Fitting an antibody Fv to a HEPN domain-containing protein

A site that mixes charged, hydroxyl and aliphatic groups poses a problem of solvation: a binder must cover the nonpolar surface while replacing the water it strips from the polar groups. The helices and chain end of a HEPN domain-containing protein from a Candidatus Bathyarchaeota archaeon form such a site.

Target sequence: MEPALRGIIEKVIDEELSDDKLGSNHSVFNAFKDRGLIDSVSSAMFGRVYMRAYQAWLDYKASHAEEPRPEEAVELVRIFETRAIEIKSKITGIASL

Starting Fv: VH: EVQLVQSGAEVKKPGSSVKVSCKASGGSSSYYSYSWVRQAPGQGLEWMGVILLNYDTRNYAQKFQGRVTITADESTSTAYMELSSLRSEDTAVYYCARANRSKKSKKFSTYWGQGTLVTVSS VL: NFMLTQPHSVSESPGKTVTISCTRSSGLIRLSFVQWYQQRPGSAPTTVIYDNDNRQSGVPDRFSGSIDSSSNSASLTISGLKTEDEADYYCQSLDDNTDNNVFGGGTKLTVL

Backbone model:
Amino acid sequence: MEPALRGIIEKVIDEELSDDKLGSNHSVFNAFKDRGLIDSVSSAMFGRVYMRAYQAWLDYKASHAEEPRPEEAVELVRIFETRAIEIKSKITGIASL
Amino acid sequence: EVQLVQSGAEVKKPGSSVKVSCKASGGSSSYYSYSWVRQAPGQGLEWMGVILLNYDTRNYAQKFQGRVTITADESTSTAYMELSSLRSEDTAVYYCARANRSKKSKKFSTYWGQGTLVTVSS
Amino acid sequence: NFMLTQPHSVSESPGKTVTISCTRSSGLIRLSFVQWYQQRPGSAPTTVIYDNDNRQSGVPDRFSGSIDSSSNSASLTISGLKTEDEADYYCQSLDDNTDNNVFGGGTKLTVL
């Protein structure tokens, strides 16, 4: 994927891991768990970070009149695999004992 | 440094409830949580649940779901664990643990209370 | 929930090195955050290692943590073993599927 697109994706991930976003998302997903709609707040939050990055990828391609490419999707997953420990640490932060 | 002081030992009858307190001194307003862990005589550590203070989020082990309530009062820096419908197998030492994660350094630290013996007997 | 399996006991002489293992039954240990706790007889647990390989403040540097992806295990290594290290040791990690914390069964370390 282009360096500019990768930079946008990395920045969106960083923004989703901010205190304000983590706090508001915890509140929403905790309400879902209390209602029995999900089993894990941390898994839902990870999925949200991924979907925000996924949307940023699609928005970039659309704004440049380009089609999303399969190799870019693979690369997006690799970004998350590379950053998985960082993302999970910030999401689960103090939920670990 | 955080110090945790728990309430004193209790003797309870089957079917009753117990509420153990855990008062913290020190610590910051960083990310933090209170967990409750118990240890039956001669046994290992068993996780009961957690409260995440910054999000008012609670999570309980399935074994205790419906019997355990974990709360905290930030104005007094005190966490509470209440266990209802007590049975003899609930006889254990109950520990509170406070986990902190610094925003700046991202260092994680966990501090433990001294434990509270709860004995359930007829 | 996954299980964390530890040896029931290990022993070693003062000055030597001991390693306590903690094997995860399902899911990848390399994507886990493993904590290690020490519990001396009659005492509350204290935290030794957090996030796989970081020492909590005040813990001697002869304590170290590591991960082995091939065996799907975490390890606590204690070098320069001292009689004061005689204790029970527990590993612990969060299960991301349930948000439950899981403890290993504990390992009794004897220093002979």

Numbering runs sequentially along each chain and follows no antibody scheme. Structures and outcomes alike are computed from predicted complexes rather than measured. Each variant is compared with its parent, the best design so far.

Carrying VH T57→H, VH R101→T and VL D96→H, the binder is predicted to interact more weakly than the parent. The original residues touch target N30, G93 and K88 respectively, the last through a salt bridge. Losing that charge pair is a plausible cost, but the variant cannot be placed reliably, so its contacts are unknown.

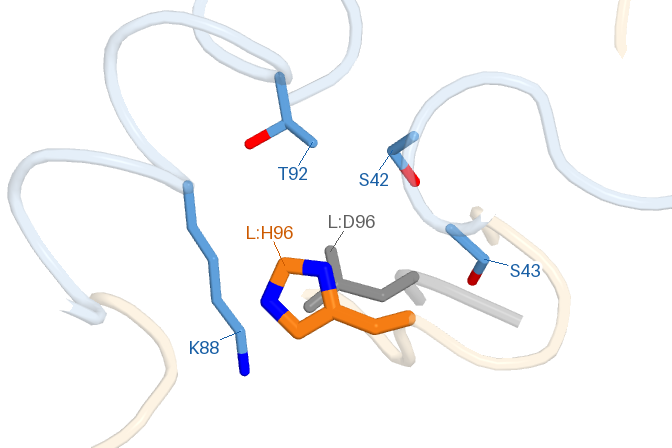
VL D96→H near target S42, S43, K88 and T92, with the old side chain gray, the new one orange and target residues blue. Here and below, any dashes link polar atoms that lie close in one sampled model; the discussion ignores those that don't recur across predictions.

If VH R58→A, VH N100→D and VL L94→F are engineered into the binder, the target is expected to find it a much tighter partner. In CDR-L3, leucine reaches only target T92, whereas the broader phenyl ring also covers A95 and S96. VL Q35 and N101 gain hydrogen bonds to the backbone of target L97, while VH Y31 leaves target D19. Neither new VH residue makes lasting contact, so the ring is the likeliest contributor, though it is not tested alone. This variant becomes the parent.

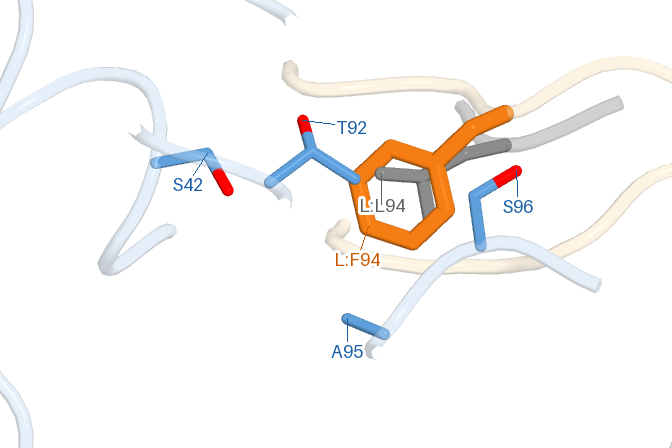
VL L94→F beside target T92, A95 and S96.

Applied to this parent, VH Y31→S favors predicted binding and is retained. The CDR-H1 tyrosine lies against target G93 and I94, while serine only grazes I94. VH N54 now settles against that isoleucine, and VL D99 loses its salt bridge to target K33. The smaller residue may let neighboring loops fit more closely.

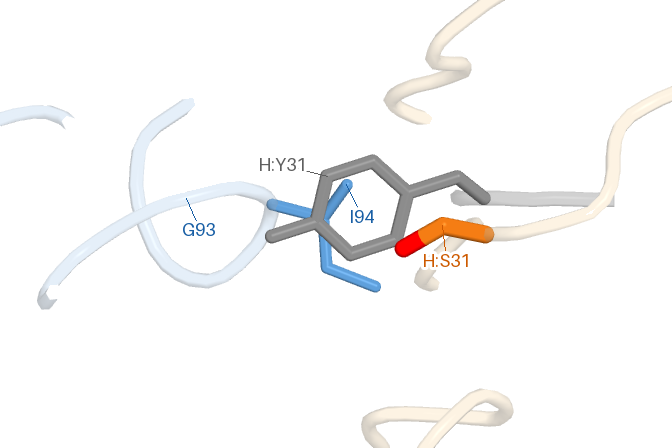
VH Y31→S beside target G93 and I94.

With VH Y55→F and T57→S in CDR-H2, the modelled interaction is weaker than the parent's. Phenylalanine preserves the ring contacts with target G23 and H26, but serine hardly reaches target H26 and N30, where threonine rests. VH N54 also leaves target I94. Either the missing hydroxyl or the missing methyl could be responsible.

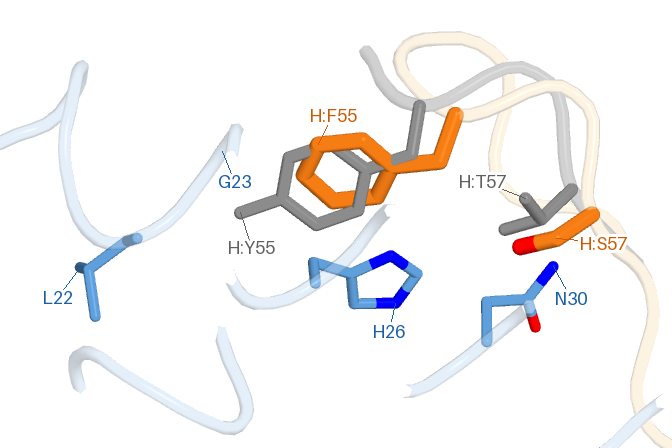
VH Y55→F and T57→S near target G23, H26 and N30.

Introducing VH N59→D, VL L31→Q and VL D96→Y is predicted to make the binder a much looser partner. VH position 59 loses its hydrogen bond to target K33. The tyrosine keeps main-chain hydrogen bonds to target S40 and S43 but trades the K88 salt bridge for packing against K88 and T92. A new bond from the VL Q31 backbone to target K88 apparently cannot make up for both lysines losing their polar side-chain partners.

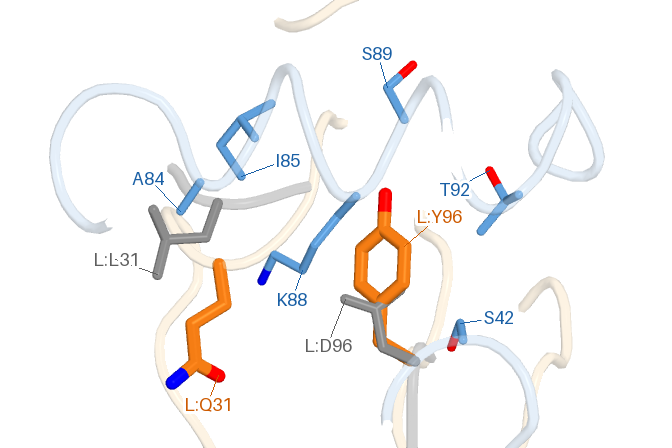
VL D96→Y and L31→Q near target I85, K88 and T92.

Applied together, VH S33→R, VH Y55→N and VL F33→L strongly disfavor computed binding. The serine bonds to the backbone of target I94, whereas arginine reaches those of G93, S96 and L97. Asparagine exchanges ring packing for a bond to the target G23 backbone, and leucine still touches target I85 and S89. Despite the new polar contacts, VH S35, L52 and N54 all lose packing on the target's tail, suggesting that arginine crowds it.

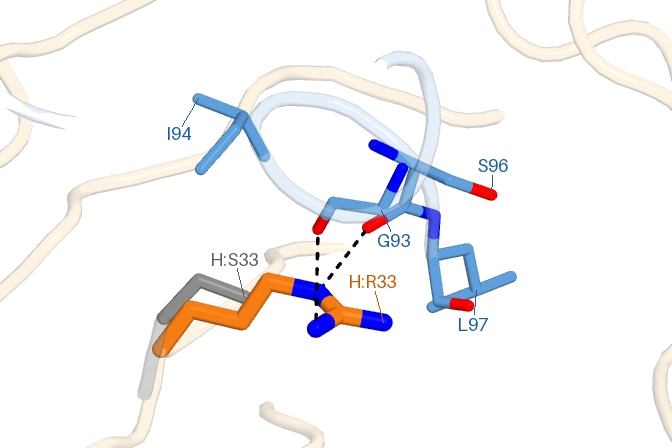
VH S33→R near target G93, I94, S96 and L97, with the parent laid onto the new pose.

Carrying VH N54→K, VH T57→S and VL N101→D, the binder forms a weaker predicted interaction. Lysine gives up target I94 for a salt bridge with D19, and serine again draws back from target H26 and N30. VL N101 bonds to the backbone of target A95 and L97, but aspartate merely rests against S96, perhaps because a carboxylate cannot donate hydrogen bonds as an amide can.

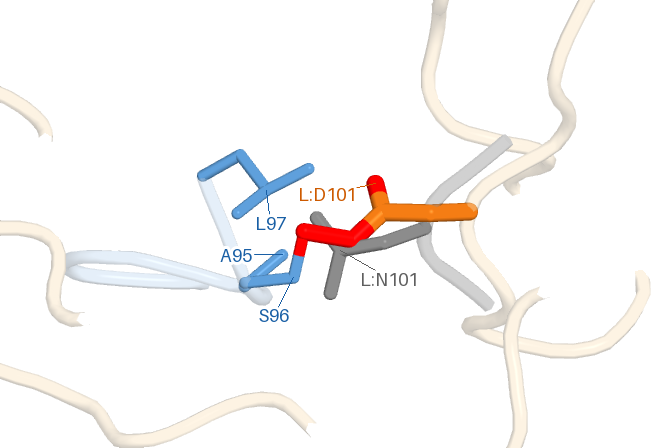
VL N101→D beside target A95, S96 and L97.

If VH N54→K is introduced alone, the target is expected to find the binder a much looser partner. The salt bridge to target D19 again replaces contact with I94, while VH F108 and VL Q35 lose interactions with target L97. A charge pair must pay for its desolvation, and this one seems not to offset the lost packing. The contacts do not clearly explain why the preceding combination suffers less.

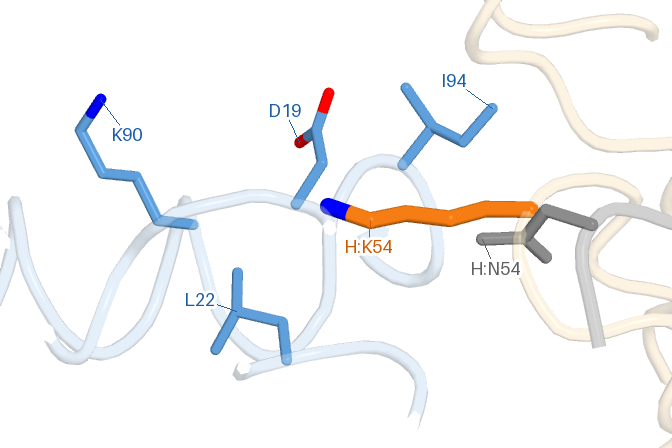
VH N54→K near target D19, L22, K90 and I94.

Applied to the parent, VH S35→V, VL S32→M and VL D96→Y strongly disfavor predicted binding. The two serines sit against target L97 and at the edge of I85 respectively, and the aspartate pairs with target K88. No dependable arrangement emerges for the variant, so crowding and loss of the salt bridge remain only possibilities.

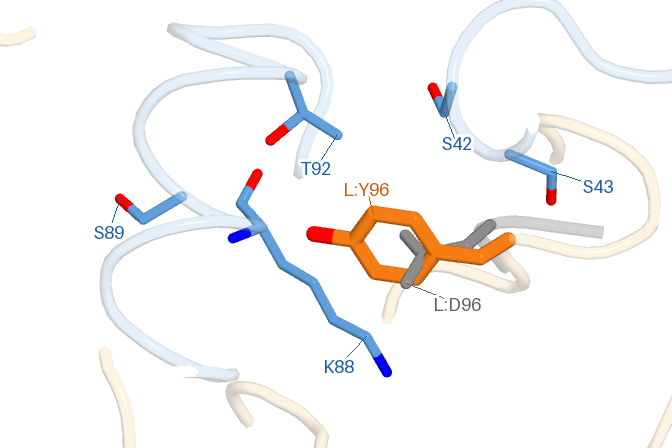
VL D96→Y near target S42, S43, K88 and T92.

With VH Y55→F and VL N100→E, the modelled interaction is far weaker than the parent's. The ring still meets target G23 and H26, VL position 100 has no stable contact before or after, and VL D99 regains its bridge to target K33. These contacts leave the loss unexplained, although both variants with VH Y55→F fall behind.

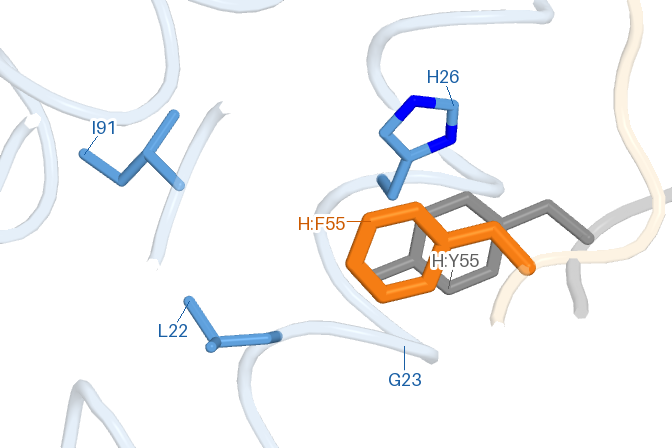
VH Y55→F near target L22, G23, H26 and I91.

Engineering in VH S31→Y, VH F108→R and VL S32→A is predicted to give a looser partner. In CDR-H3, arginine replaces packing on target S96 and L97 with a hydrogen bond to the L97 backbone. The alanine, like the serine before it, only skims the target. The restored tyrosine finds no lasting contact and VH N54 leaves target I94, so reversing an earlier gain may account for part of the decline.

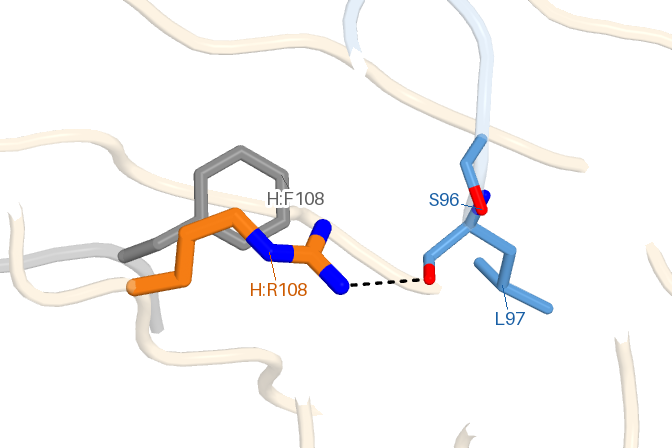
VH F108→R beside target S96 and L97, with the parent laid onto the new pose.

Made together, VH S33→I, VL R30→F and VL L31→V strongly disfavor computed binding. The original VL residues only brush the target around I85, whereas VH S33 both touches target I94 and bonds to its backbone. Isoleucine adds bulk and removes the hydroxyl, a plausible cause, but the variant's placement is too uncertain to confirm it.

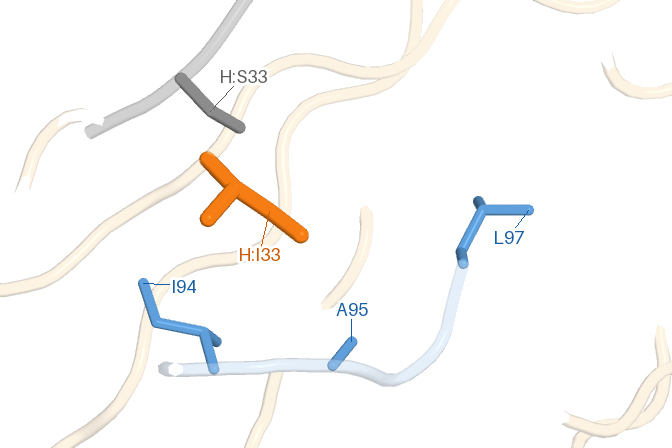
VH S33→I near target I94, A95 and L97.

Carrying VH F108→Y, VL L31→D and VL D99→G, the binder is predicted to interact far more weakly. Glycine removes the carboxylate that bonds to target S40, V41 and S42, tyrosine adds a hydroxyl near target L97, and aspartate puts a charge near target I85. Again the complex cannot be modelled with confidence, and the three effects cannot be separated.

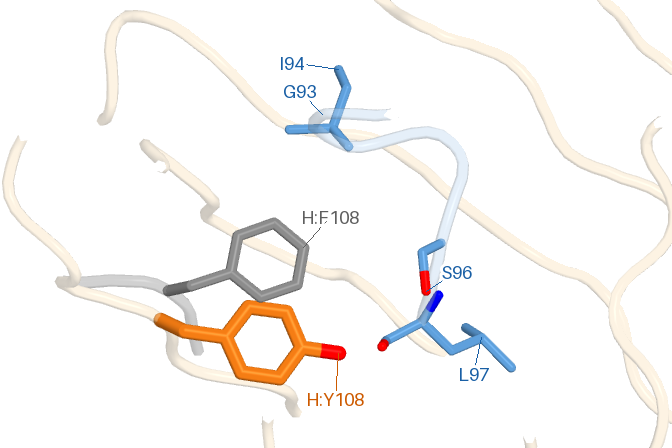
VH F108→Y near target G93, I94, S96 and L97, with the variant laid onto the parent's pose.

If VH T57→S and VL F33→P are introduced, the expected result is a looser partner. This time serine hydrogen-bonds to target H26 and N30, and proline keeps the phenylalanine's contacts with target I85 and S89 while adding K88. The cost may lie at the target's tail, where I94 loses VH N54, A95 loses VL F94, and L97 loses its bond to VL Q35.

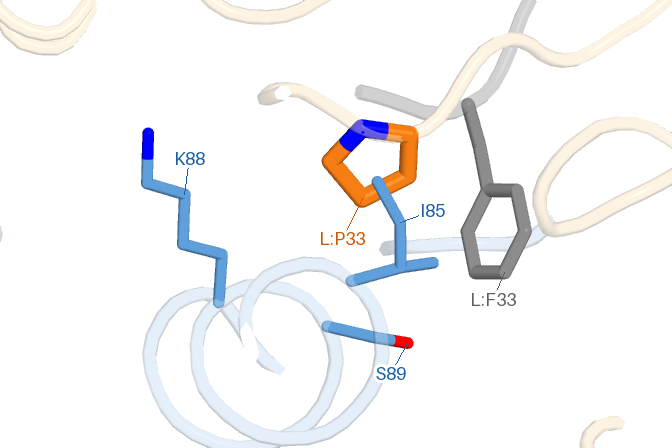
VL F33→P beside target I85, K88 and S89.

Applied to the parent, VH F108→K and VL N97→S favor predicted binding, and both are carried forward. Phenylalanine lies against target S96 and L97, while lysine keeps the L97 packing and adds a hydrogen bond to its backbone. Because L97 ends the modelled target chain, the amine may benefit from a terminal carboxylate. The earlier arginine, in different company, makes the bond without the packing. VH A99 also gains contact with target L97, and VH T57 now bonds to target H26. VL position 97 remains marginal, which points to the lysine without isolating it.

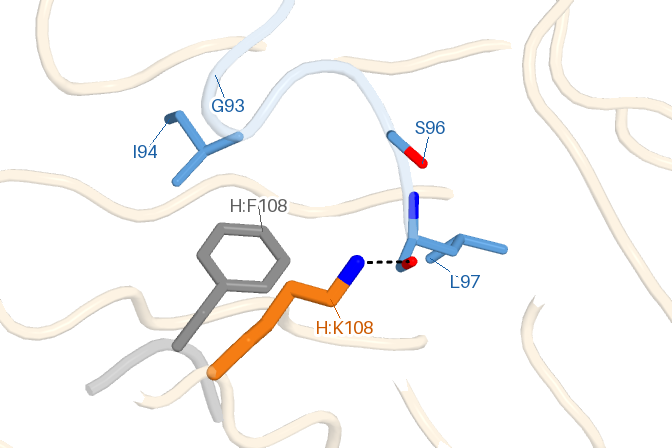
VH F108→K near target G93, I94, S96 and L97.

With VH T57→N, the modelled interaction is weaker than that of the new parent. Asparagine keeps the bond to target H26, bonds to N30 instead of packing on it, and touches S27, but VH N54 slips off target I94. The added polar contact seems to be worth less than the packing it displaces.

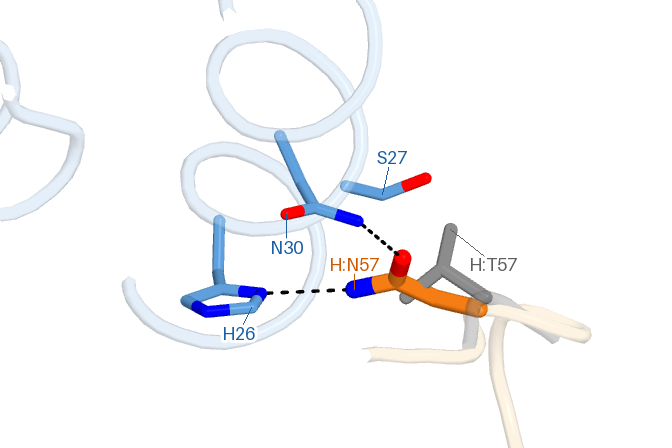
VH T57→N near target H26, S27 and N30, with the parent laid onto the new pose.

If VL D99→T is engineered into the binder, the target is predicted to find it a much looser partner. Aspartate bonds to the side chains of target S40 and S42 and the backbone of V41 and S42, whereas threonine only brushes target K33. The binder shifts, and VH S33 loses its hold on target I94. A carboxylate suits the exposed amide groups at the start of a helix, and this one probably fixes the Fv's orientation.

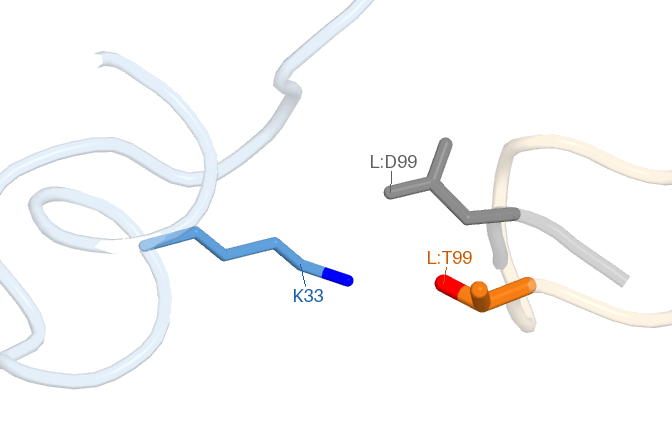
VL D99→T near target K33, with the parent laid onto the new pose.

The best design overall carries VH Y31→S, R58→A, N100→D and F108→K with VL L94→F and N97→S. Its interface is modelled with confidence, and it is predicted to bind far better than the starting Fv.

Final Fv: VH: EVQLVQSGAEVKKPGSSVKVSCKASGGSSSSYSYSWVRQAPGQGLEWMGVILLNYDTANYAQKFQGRVTITADESTSTAYMELSSLRSEDTAVYYCARADRSKKSKKKSTYWGQGTLVTVSS VL: NFMLTQPHSVSESPGKTVTISCTRSSGLIRLSFVQWYQQRPGSAPTTVIYDNDNRQSGVPDRFSGSIDSSSNSASLTISGLKTEDEADYYCQSFDDSTDNNVFGGGTKLTVL

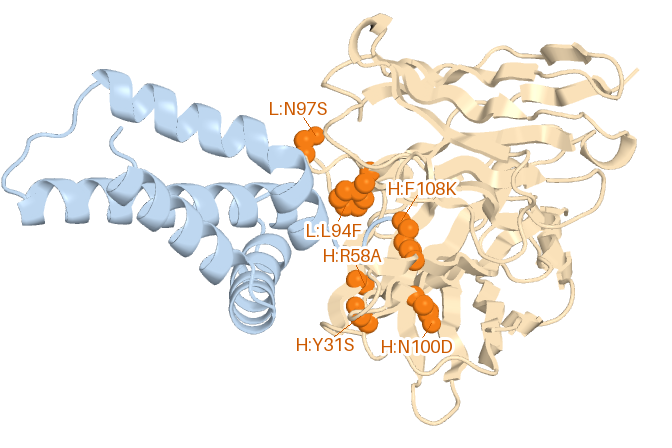
The final complex, with the target pale blue, the binder pale orange and side chains that differ from the start as orange spheres.

The predictions favor a binder that encloses the target's tail, I94 to L97, covering its side chains while bonding to its backbone. That means a broad aromatic ring at VL 94, lysine at VH 108, neutral amides at VH 54, VL 35 and VL 101, and small serines at VH 31, 33 and 35, with VH L52, VH A99 and VL F103 supplying nonpolar surface. Around this center, they favor aspartate at VL 99 for target S40 to S42, aspartate at VL 96 for target K88, phenylalanine at VL 33 for target I85 and S89, and VH Y55 and T57 along target G23 to N30. The preferences at VH 31, 54 and 57 and VL 99 rest on single substitutions, while the others are inferred from combinations or contacts.

The predictions disfavor removing either of those VL carboxylates, adding bulk at the CDR-H1 serines, and gaining a salt bridge or hydrogen bond at the expense of packing on target I94.